Mutating a minibinder against a Flavobacteriales carrier domain

The target is a carrier domain-containing protein from a Flavobacteriales bacterium.

Target sequence: MGIHSNKILIQTEIMTKEDFFNQVEELLELEGELETNADTSIEDILEIDSLGHITLISLIKDSFGVEIKAEDFSQFDTLEDIVSKIGEANFA

Starting binder: SRMARLLLGKVDDMRDFILRRVEDEAFRALVADLSAGFRRRVLRVAGQPNATRERFVRMFGRFVNLIANLMRDAGVPERIIEQVRRFYREFAAN

Modelled complex:
């Protein structure tokens, strides 16, 4: 716990699953295209380019400190699978 | 829309700026691919009823931050990365 930083309120806000799904929706520009939740298909949200993959990898690293490799995406069917990879304990 | 066209132009100029300053072929290909993906998303958003100036500014800000972080991780000097961030500031000031 980093209580010596005046940024602790920003950096220690524990993200809910819903917060994560909303961030995915926003960062991948899915607003107005599909509903983003636990059942959302990874194939549906990652386009045929690197931007989608790198955006998600960066979000997860920045938010949870968890490293996911591009090759790991073949393991995931839904956003809930990514939540499991991150670790349920990392969510509020 | 006019904002979408302005943004597409800024993205193209930023891509070209980076490509002139980075020699690593894999990184150059990545920047080109990411820029093409961002252009596709701009065009998609431009067809939506919520295609506001504010949304395009947020979209570009996020994209520039992503590019800047990748450039930093690749060892690109901070002064060059700062010039890349100017593309965002110029667009946001419109």
């Amino acid at each position: 716990m980093g209580i010596h930083s005046n940024k602790i309120l920003i950096q220690t806000e524990i993200m809910t699953k819903e917060d994560f799904f909303n961030q995915v929706e926003e960062l991948l520009e899915l607003e107005g295209e599909l509903e983003t939740n636990a059942d959302t298909s990874i194939e549906d949200i990652l386009e045929i380019d690197s931007l989608g993959h790198i955006t998600l990898i960066s979000l997860i690293k920045d938010s949870f400190g968890v490293e996911i490799k591009a090759e790991d995406f073949s393991q995931f069917d839904t956003l809930e699978d990514i939540v499991s990879k991150i670790g349920e304990a990392n969510f509020a | 829309s006019r904002m979408a066209r302005l943004l597409l132009g800024k993205v193209d100029d930023m891509r070209d700026f980076i490509l002139r300053r980075v020699e690593d072929e894999a990184f150059r290909a990545l920047v080109a691919d990411l820029s093409a993906g961002f252009r596709r998303r701009v065009l998609r958003v431009a067809g939506q009823p919520n295609a506001t100036r504010e949304r395009f500014v947020r979209m570009f800000g996020r994209f520039v931050n992503l590019i800047a972080n990748l450039m930093r991780d690749a060892g690109v000097p901070e002064r060059i990365i700062e010039q890349v961030r100017r593309f965002y500031r110029e667009f946001a000031a419109n």

All structures here are computed, as is every verdict on whether a mutation strengthens, weakens or preserves binding; nothing is measured.

1. N50G and R55Q. The binder's loop residue N50 grazes target E31, while R55, on helix 3, forms a salt bridge with target E29. In the prediction, the pair appears to compromise binding. G50 makes no lasting contact and Q55 only brushes E29, so the lost charge pairing is a plausible cause. The starting design remains the running best.

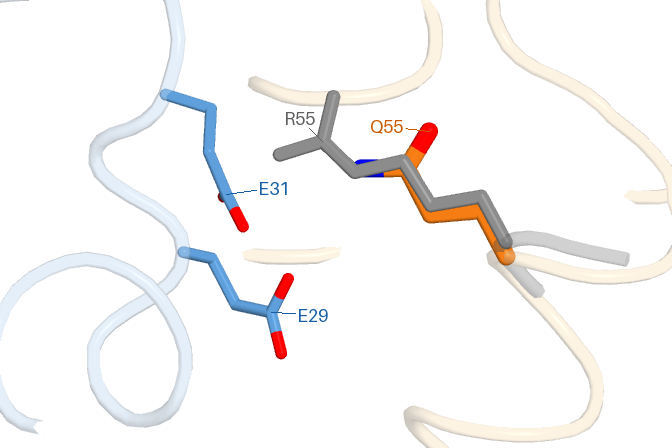
R55Q near target E29 and E31, with the old side chain gray, the new one orange and target residues blue. Only one of the repeated predictions is pictured each time, with dashes for its possible hydrogen bonds; the text goes by what most predictions agree on, which may be fewer bonds.

2. R62N and A68V, both on helix 3. Binder R62 pairs with target E26 and E29 and hydrogen-bonds to the E26 backbone; A68 has no regular partner. The bottom line is improved predicted binding. N62 hydrogen-bonds to E26 and rests against target L27, while V68 stays off the target. Binder R58 now reaches target E26 and E31, and binder N69 bonds to target D62. The shorter side chain may let helix 3 settle better. Both mutations carry forward.

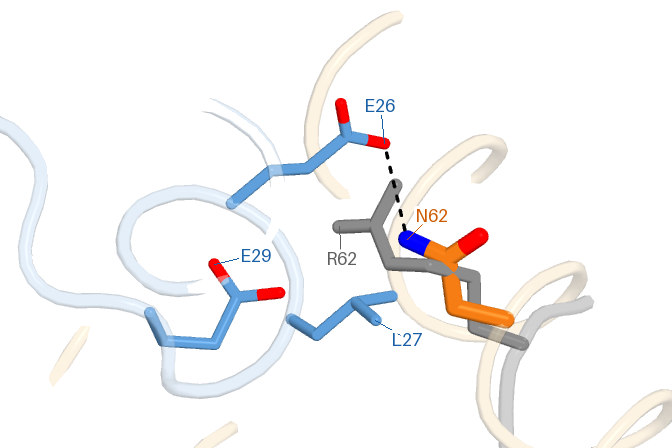
R62N with target E26, L27 and E29.

3. L34F and N62T. Binder L34, on helix 2, lies against target S50, L51 and I54; N62 contacts target E26 and L27. The mutant shows greatly reduced predicted binding. F34 keeps the leucine's partners, but T62 loses E26 and hardly reaches L27, and binder N69 releases target D62. Threonine may be too short here.

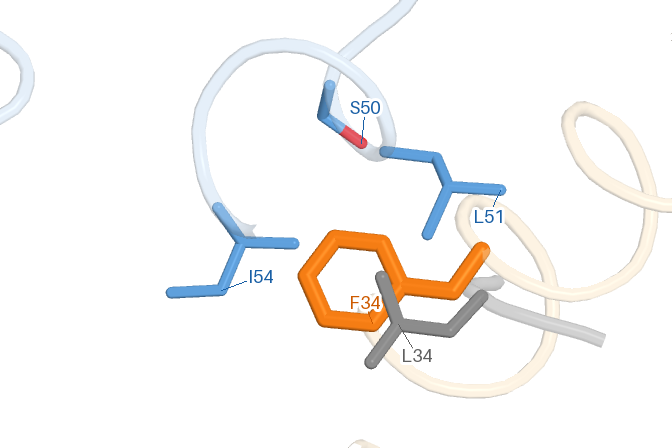
L34F with target S50, L51 and I54.

4. R41N and M59R. Binder R41, on helix 2, bridges to target E47 and D49 and leans on L51; M59, on helix 3, lies against target E29. Should these be adopted, the target is expected to be held far more weakly. No reliable complex emerges, perhaps because asparagine has neither the charge nor the reach for those carboxylates.

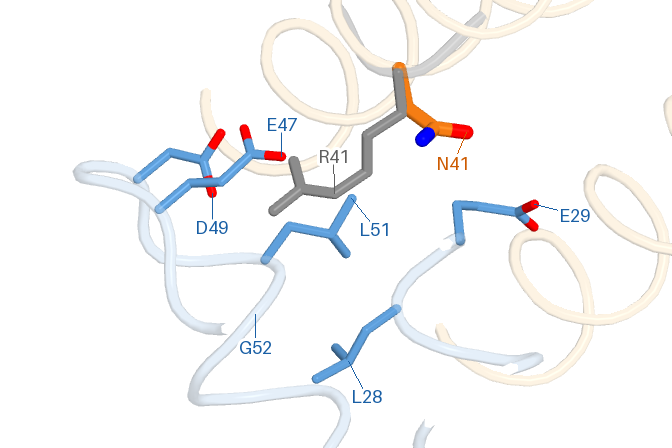
R41N laid onto the earlier design's pose, near target E47, D49 and L51.

5. R41L and R44H. Binder R41 pairs with target E47 and D49, while R44, a helical turn away, pairs with target E33 and E47 and bonds to the E29 backbone. Against the running best, the mutant is predicted to bind far more weakly. Its placement is uncertain. Removing both positive charges probably leaves this acidic patch poorly matched.

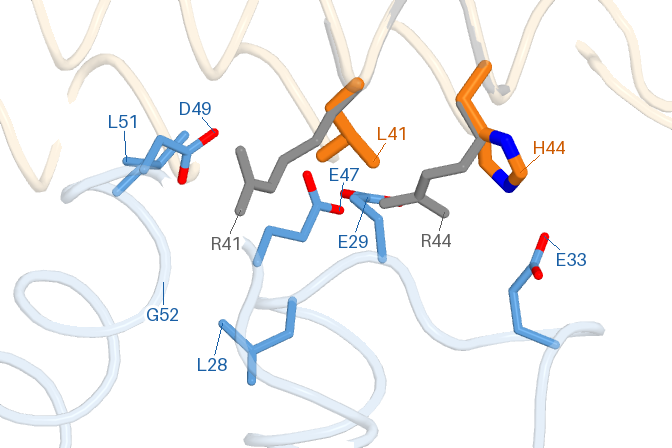
R41L and R44H laid onto the earlier design's pose, near target E29, E33, E47 and D49.

6. R55K and N62Y. Binder R55 pairs with target E29, and N62 bonds to target E26. If the binder takes these on, its modelled engagement will likely be severely impaired. K55 keeps E29 and adds target E31. Y62 lies against target L27 and T55 without bonding to E26, and binder R58 loses its partners, making the bulky ring the likelier cause.

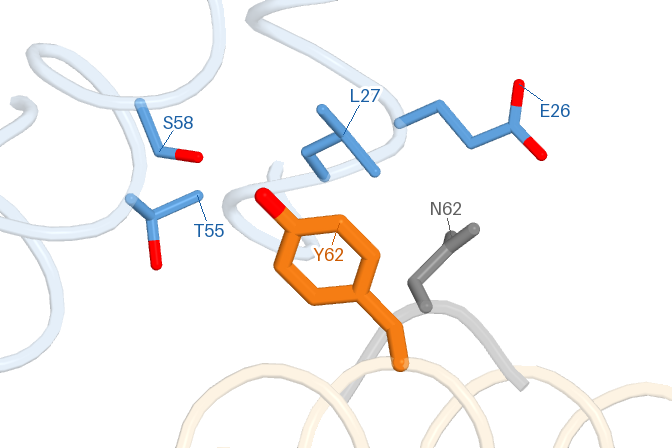
N62Y with target E26, L27, T55 and S58.

7. R41H and R55N. These binder arginines form salt bridges, R41 with target E47 and D49, and R55 with target E29. By computation, the pair appears to compromise binding badly. The mutant finds no convincing position on the target. Both replacements are shorter and largely uncharged, which presumably weakens the attachment of both helices.

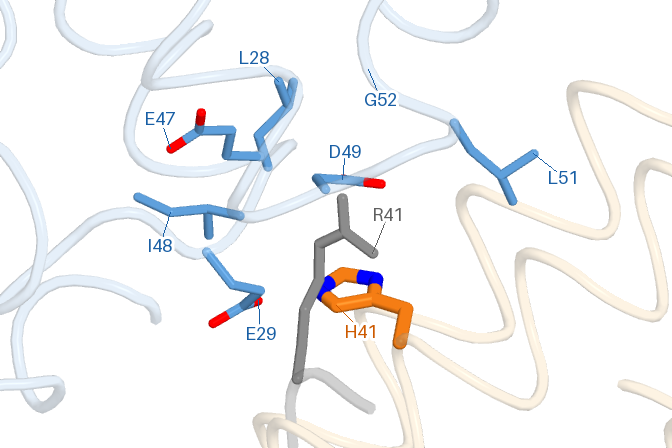
R41H among target E29, E47, D49 and L51.

8. M59Y and D73Y. Binder M59 rests on target E29, and D73, further along helix 3, pairs with target K61. The predicted result is much poorer binding. Y59 adds contacts with target E26 and E31, but Y73 only skims K61 and binder R55 loses its bridge to E29. The broken charge pairs may outweigh the added packing.

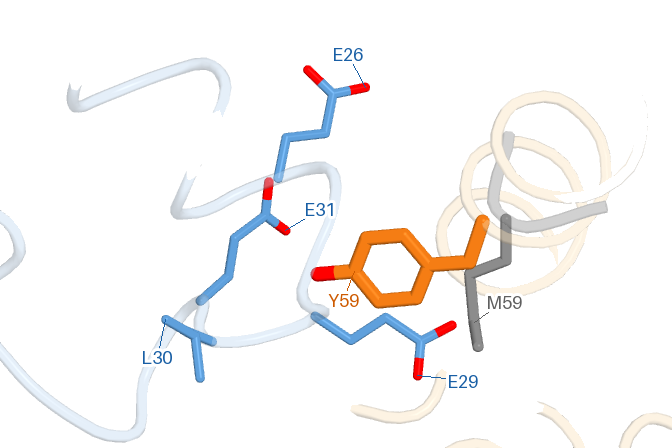
M59Y with target E26, E29 and E31.

9. D33L and Q48N. Binder D33, on helix 2, hydrogen-bonds to target S50, and the loop residue Q48 to target E33. The mutant shows essentially unchanged predicted binding. L33 just grazes S50 and N48 loses touch, suggesting that both bonds are dispensable. Neither mutation is kept.

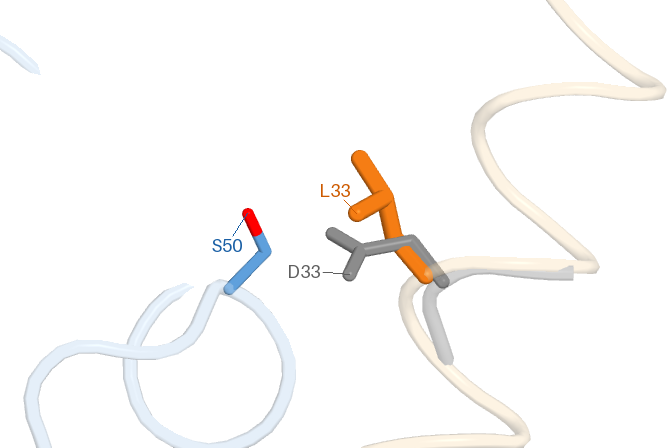
D33L beside target S50.

10. G37S and R55N. Binder G37, on helix 2, makes glancing contact with target D49 and L51; R55 pairs with target E29. With these adopted, the modelled hold on the target is far weaker. S37 presses against L51, and N55 no longer reaches the target. The missing salt bridge may be responsible, as in mutant 1, though serine could also crowd the interface.

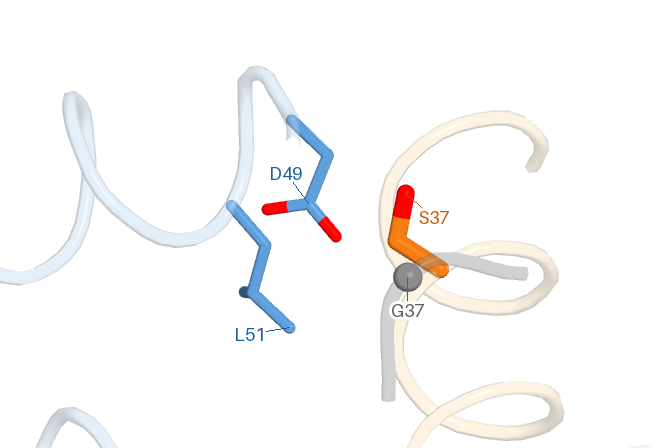
G37S with target D49 and L51.

11. R40K and N62G. Binder R40, on helix 2, pairs with target E47 and D49; N62 contacts target E26 and L27. Compared with the running best, the mutant is expected to bind much more weakly. K40 retains only D49. G62 offers the target nothing, and binder N69 again loses target D62. Glycine may also loosen helix 3.

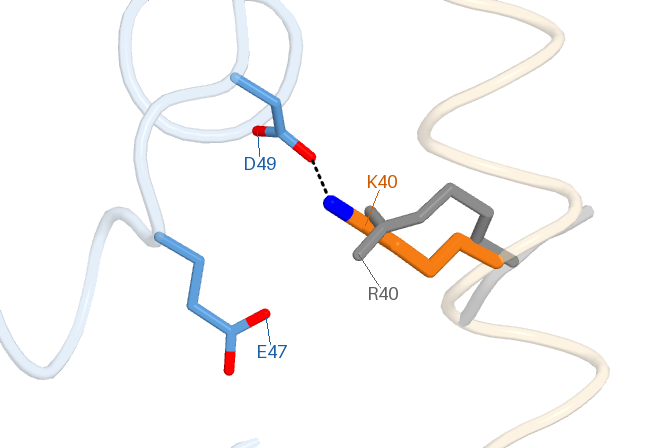
R40K with target E47 and D49.

12. L34W and N50R. Binder L34 sits against target S50, L51 and I54, and N50 brushes target E31. With these mutations, predicted engagement is impaired. W34 keeps those partners and adds a hydrogen bond to S50, while R50 finds no stable partner. Binder L66 leaves target I54 and N62 loses its bond to target E26, so the large indole may displace helix 3.

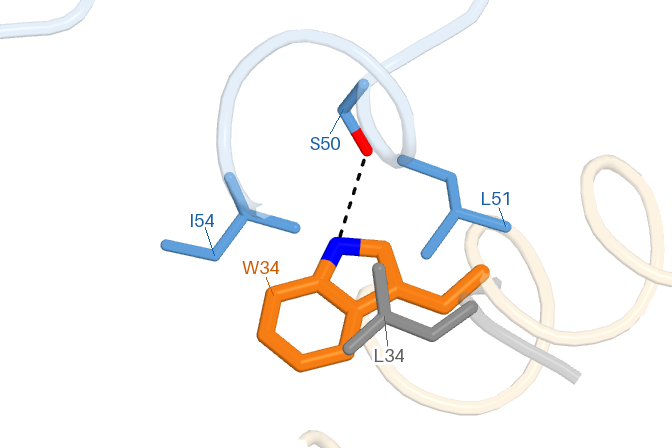
L34W with target S50, L51 and I54.

13. R40E and Q48L. Binder R40 bridges to target E47 and D49, and Q48 bonds to target E33. In the model, the pair appears to boost binding. E40 hydrogen-bonds to target S50, and L48 lies against E33. Binder R41 gains contacts with target E29, T55 and the L27 backbone. Removing a neighboring positive charge may free R41 to sit more favorably, although neither mutation is tested alone. This mutant becomes the running best.

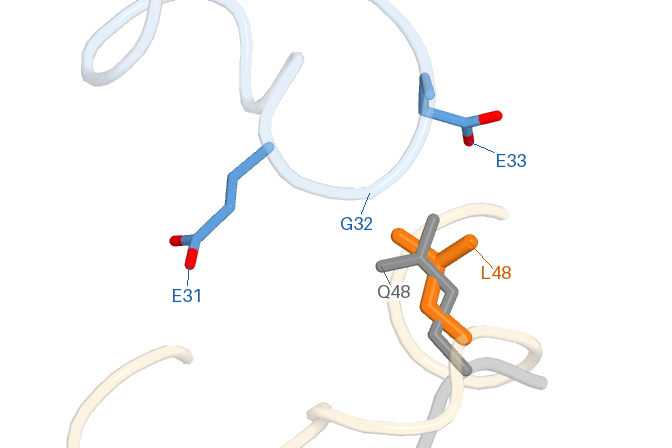
Q48L with target E31, G32 and E33.

14. E40K and R44Q. Binder E40 bonds to target S50. R44 now pairs with target E33 and D49 and bonds to the backbone at target L28, E29 and I48. The computed outcome is far poorer binding. Neither K40 nor Q44 holds a contact, and binder R41 shifts from D49 to E33. Losing the network around R44 is the likely cost.

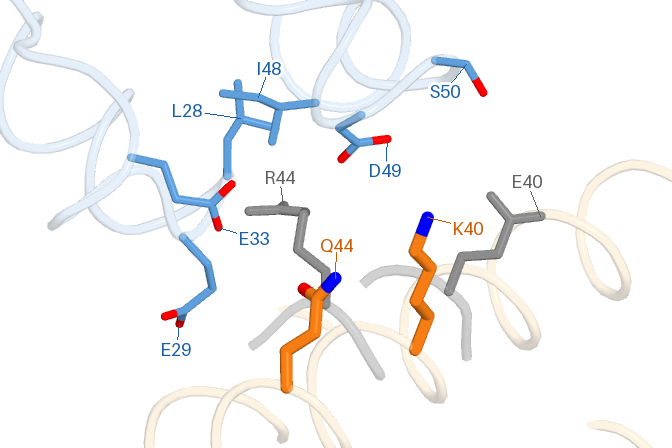
R44Q and E40K near target E29, E33, I48, D49 and S50.

15. R41K and R44K. These binder arginines pair with target D49, R44 also with E33, and both bond to the target backbone. The mutant shows about the same predicted binding. The backbone bonds disappear, yet K41 still pairs with D49 and K44 with E33. Positive charge on a long side chain seems to matter most. The running best keeps its arginines.

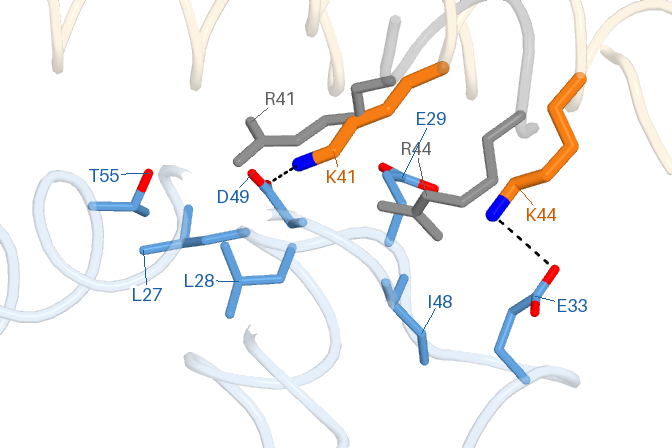
R41K and R44K near target L27, E29, E33 and D49.

16. R44K and N62D. Binder R44 bridges to target E33 and D49, and N62 bonds to target E26. Should both be adopted, the predicted grip is far weaker, with no dependable bound arrangement. Since K44 is tolerated in mutant 15, suspicion falls on D62, which would put a negative charge beside E26.

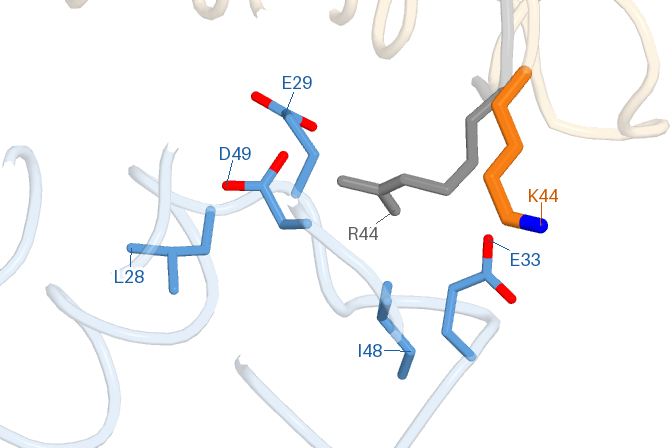
R44K laid onto the earlier design's pose, near target E29, E33 and D49.

17. N50D and F63Y. Binder N50 grazes target E31, and F63, on helix 3, grazes target L51. Set against the running best, the mutant is predicted to bind tighter. Y63 still only brushes L51, and D50 sits near the like-charged E31, so their own contacts do not explain the gain. Elsewhere, binder L34 regains target L51 and R41 settles against target L28. Both mutations carry forward.

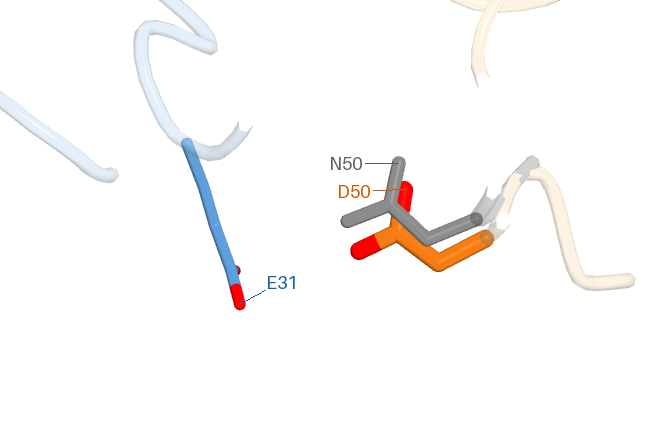
N50D beside target E31.

18. L48Q and N62H. Binder L48 now lightly touches target E31, G32 and E33; N62 contacts target E26 and L27. If the binder takes these on, its computed engagement is roughly preserved. Q48 restores the hydrogen bond to E33. H62 bonds to E26 and rests on L27, apparently doing the asparagine's job. The running best is unchanged.

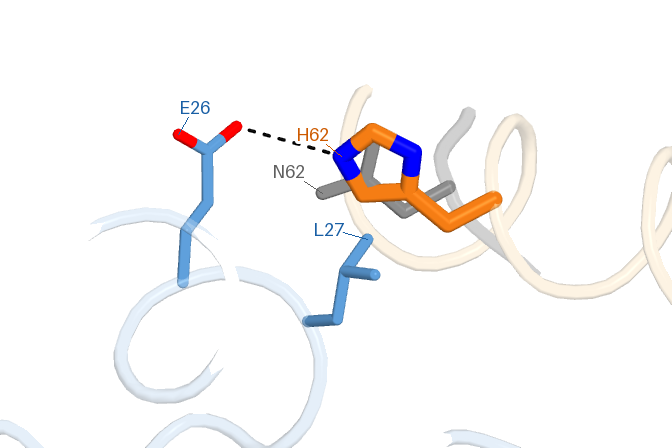
N62H with target E26 and L27.

19. R55H and N62D. Binder R55 pairs with target E29 and bonds to the E31 backbone; N62 bonds to target E26. According to the prediction, the pair appears to compromise binding severely. H55 trades the salt bridge for a hydrogen bond, D62 faces the negative E26, and the binder shifts on the target. Repulsion and lost attraction probably both contribute.

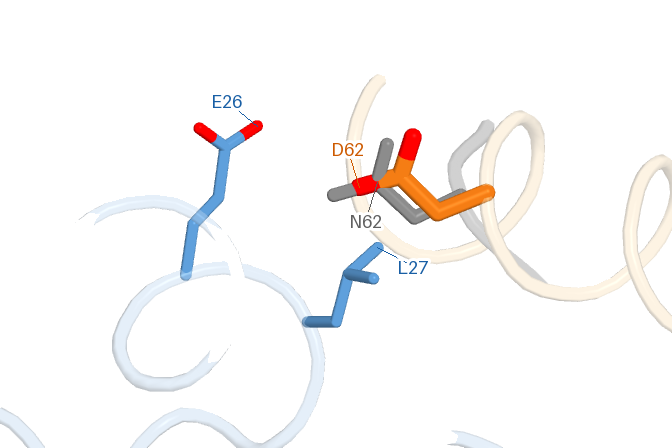
N62D with target E26 and L27.

The overall best is mutant 17, which carries R40E, Q48L, N50D, R62N, F63Y and A68V. Its interface is confidently modelled, and it is predicted to bind far better than the starting design.

Final binder: SRMARLLLGKVDDMRDFILRRVEDEAFRALVADLSAGFRERVLRVAGLPDATRERFVRMFGNYVNLIVNLMRDAGVPERIIEQVRRFYREFAAN

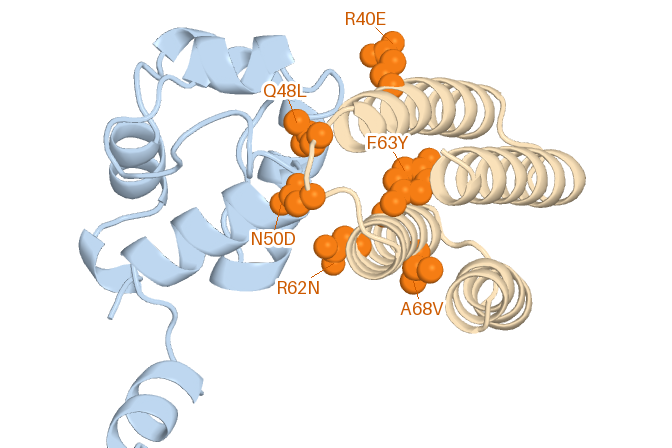
The final complex, with the target pale blue, the binder pale orange and side chains that differ from the start as orange spheres.

Against this acidic surface, the predictions favor long, positive side chains at binder positions 41 and 44, facing target D49 and E33, with arginine or lysine at both. They favor keeping binder R55 opposite target E29, and a neutral hydrogen-bond donor at binder 62, asparagine or histidine, beside target E26 and L27. Extra positive charge is not always useful: the best design has glutamate at binder 40, bonding to target S50.

Around this core, the predictions support binder L34 on target L51 and I54, M59 against target E29, and D73 paired with target K61. Binder positions 33 and 48 seem tolerant. The changes to avoid are uncharged residues at binder 41, 44 or 55, aromatic rings at 34 or 59, and aspartate, glycine, threonine or tyrosine at 62. Because the mutations come in pairs, these single-position preferences remain inferences.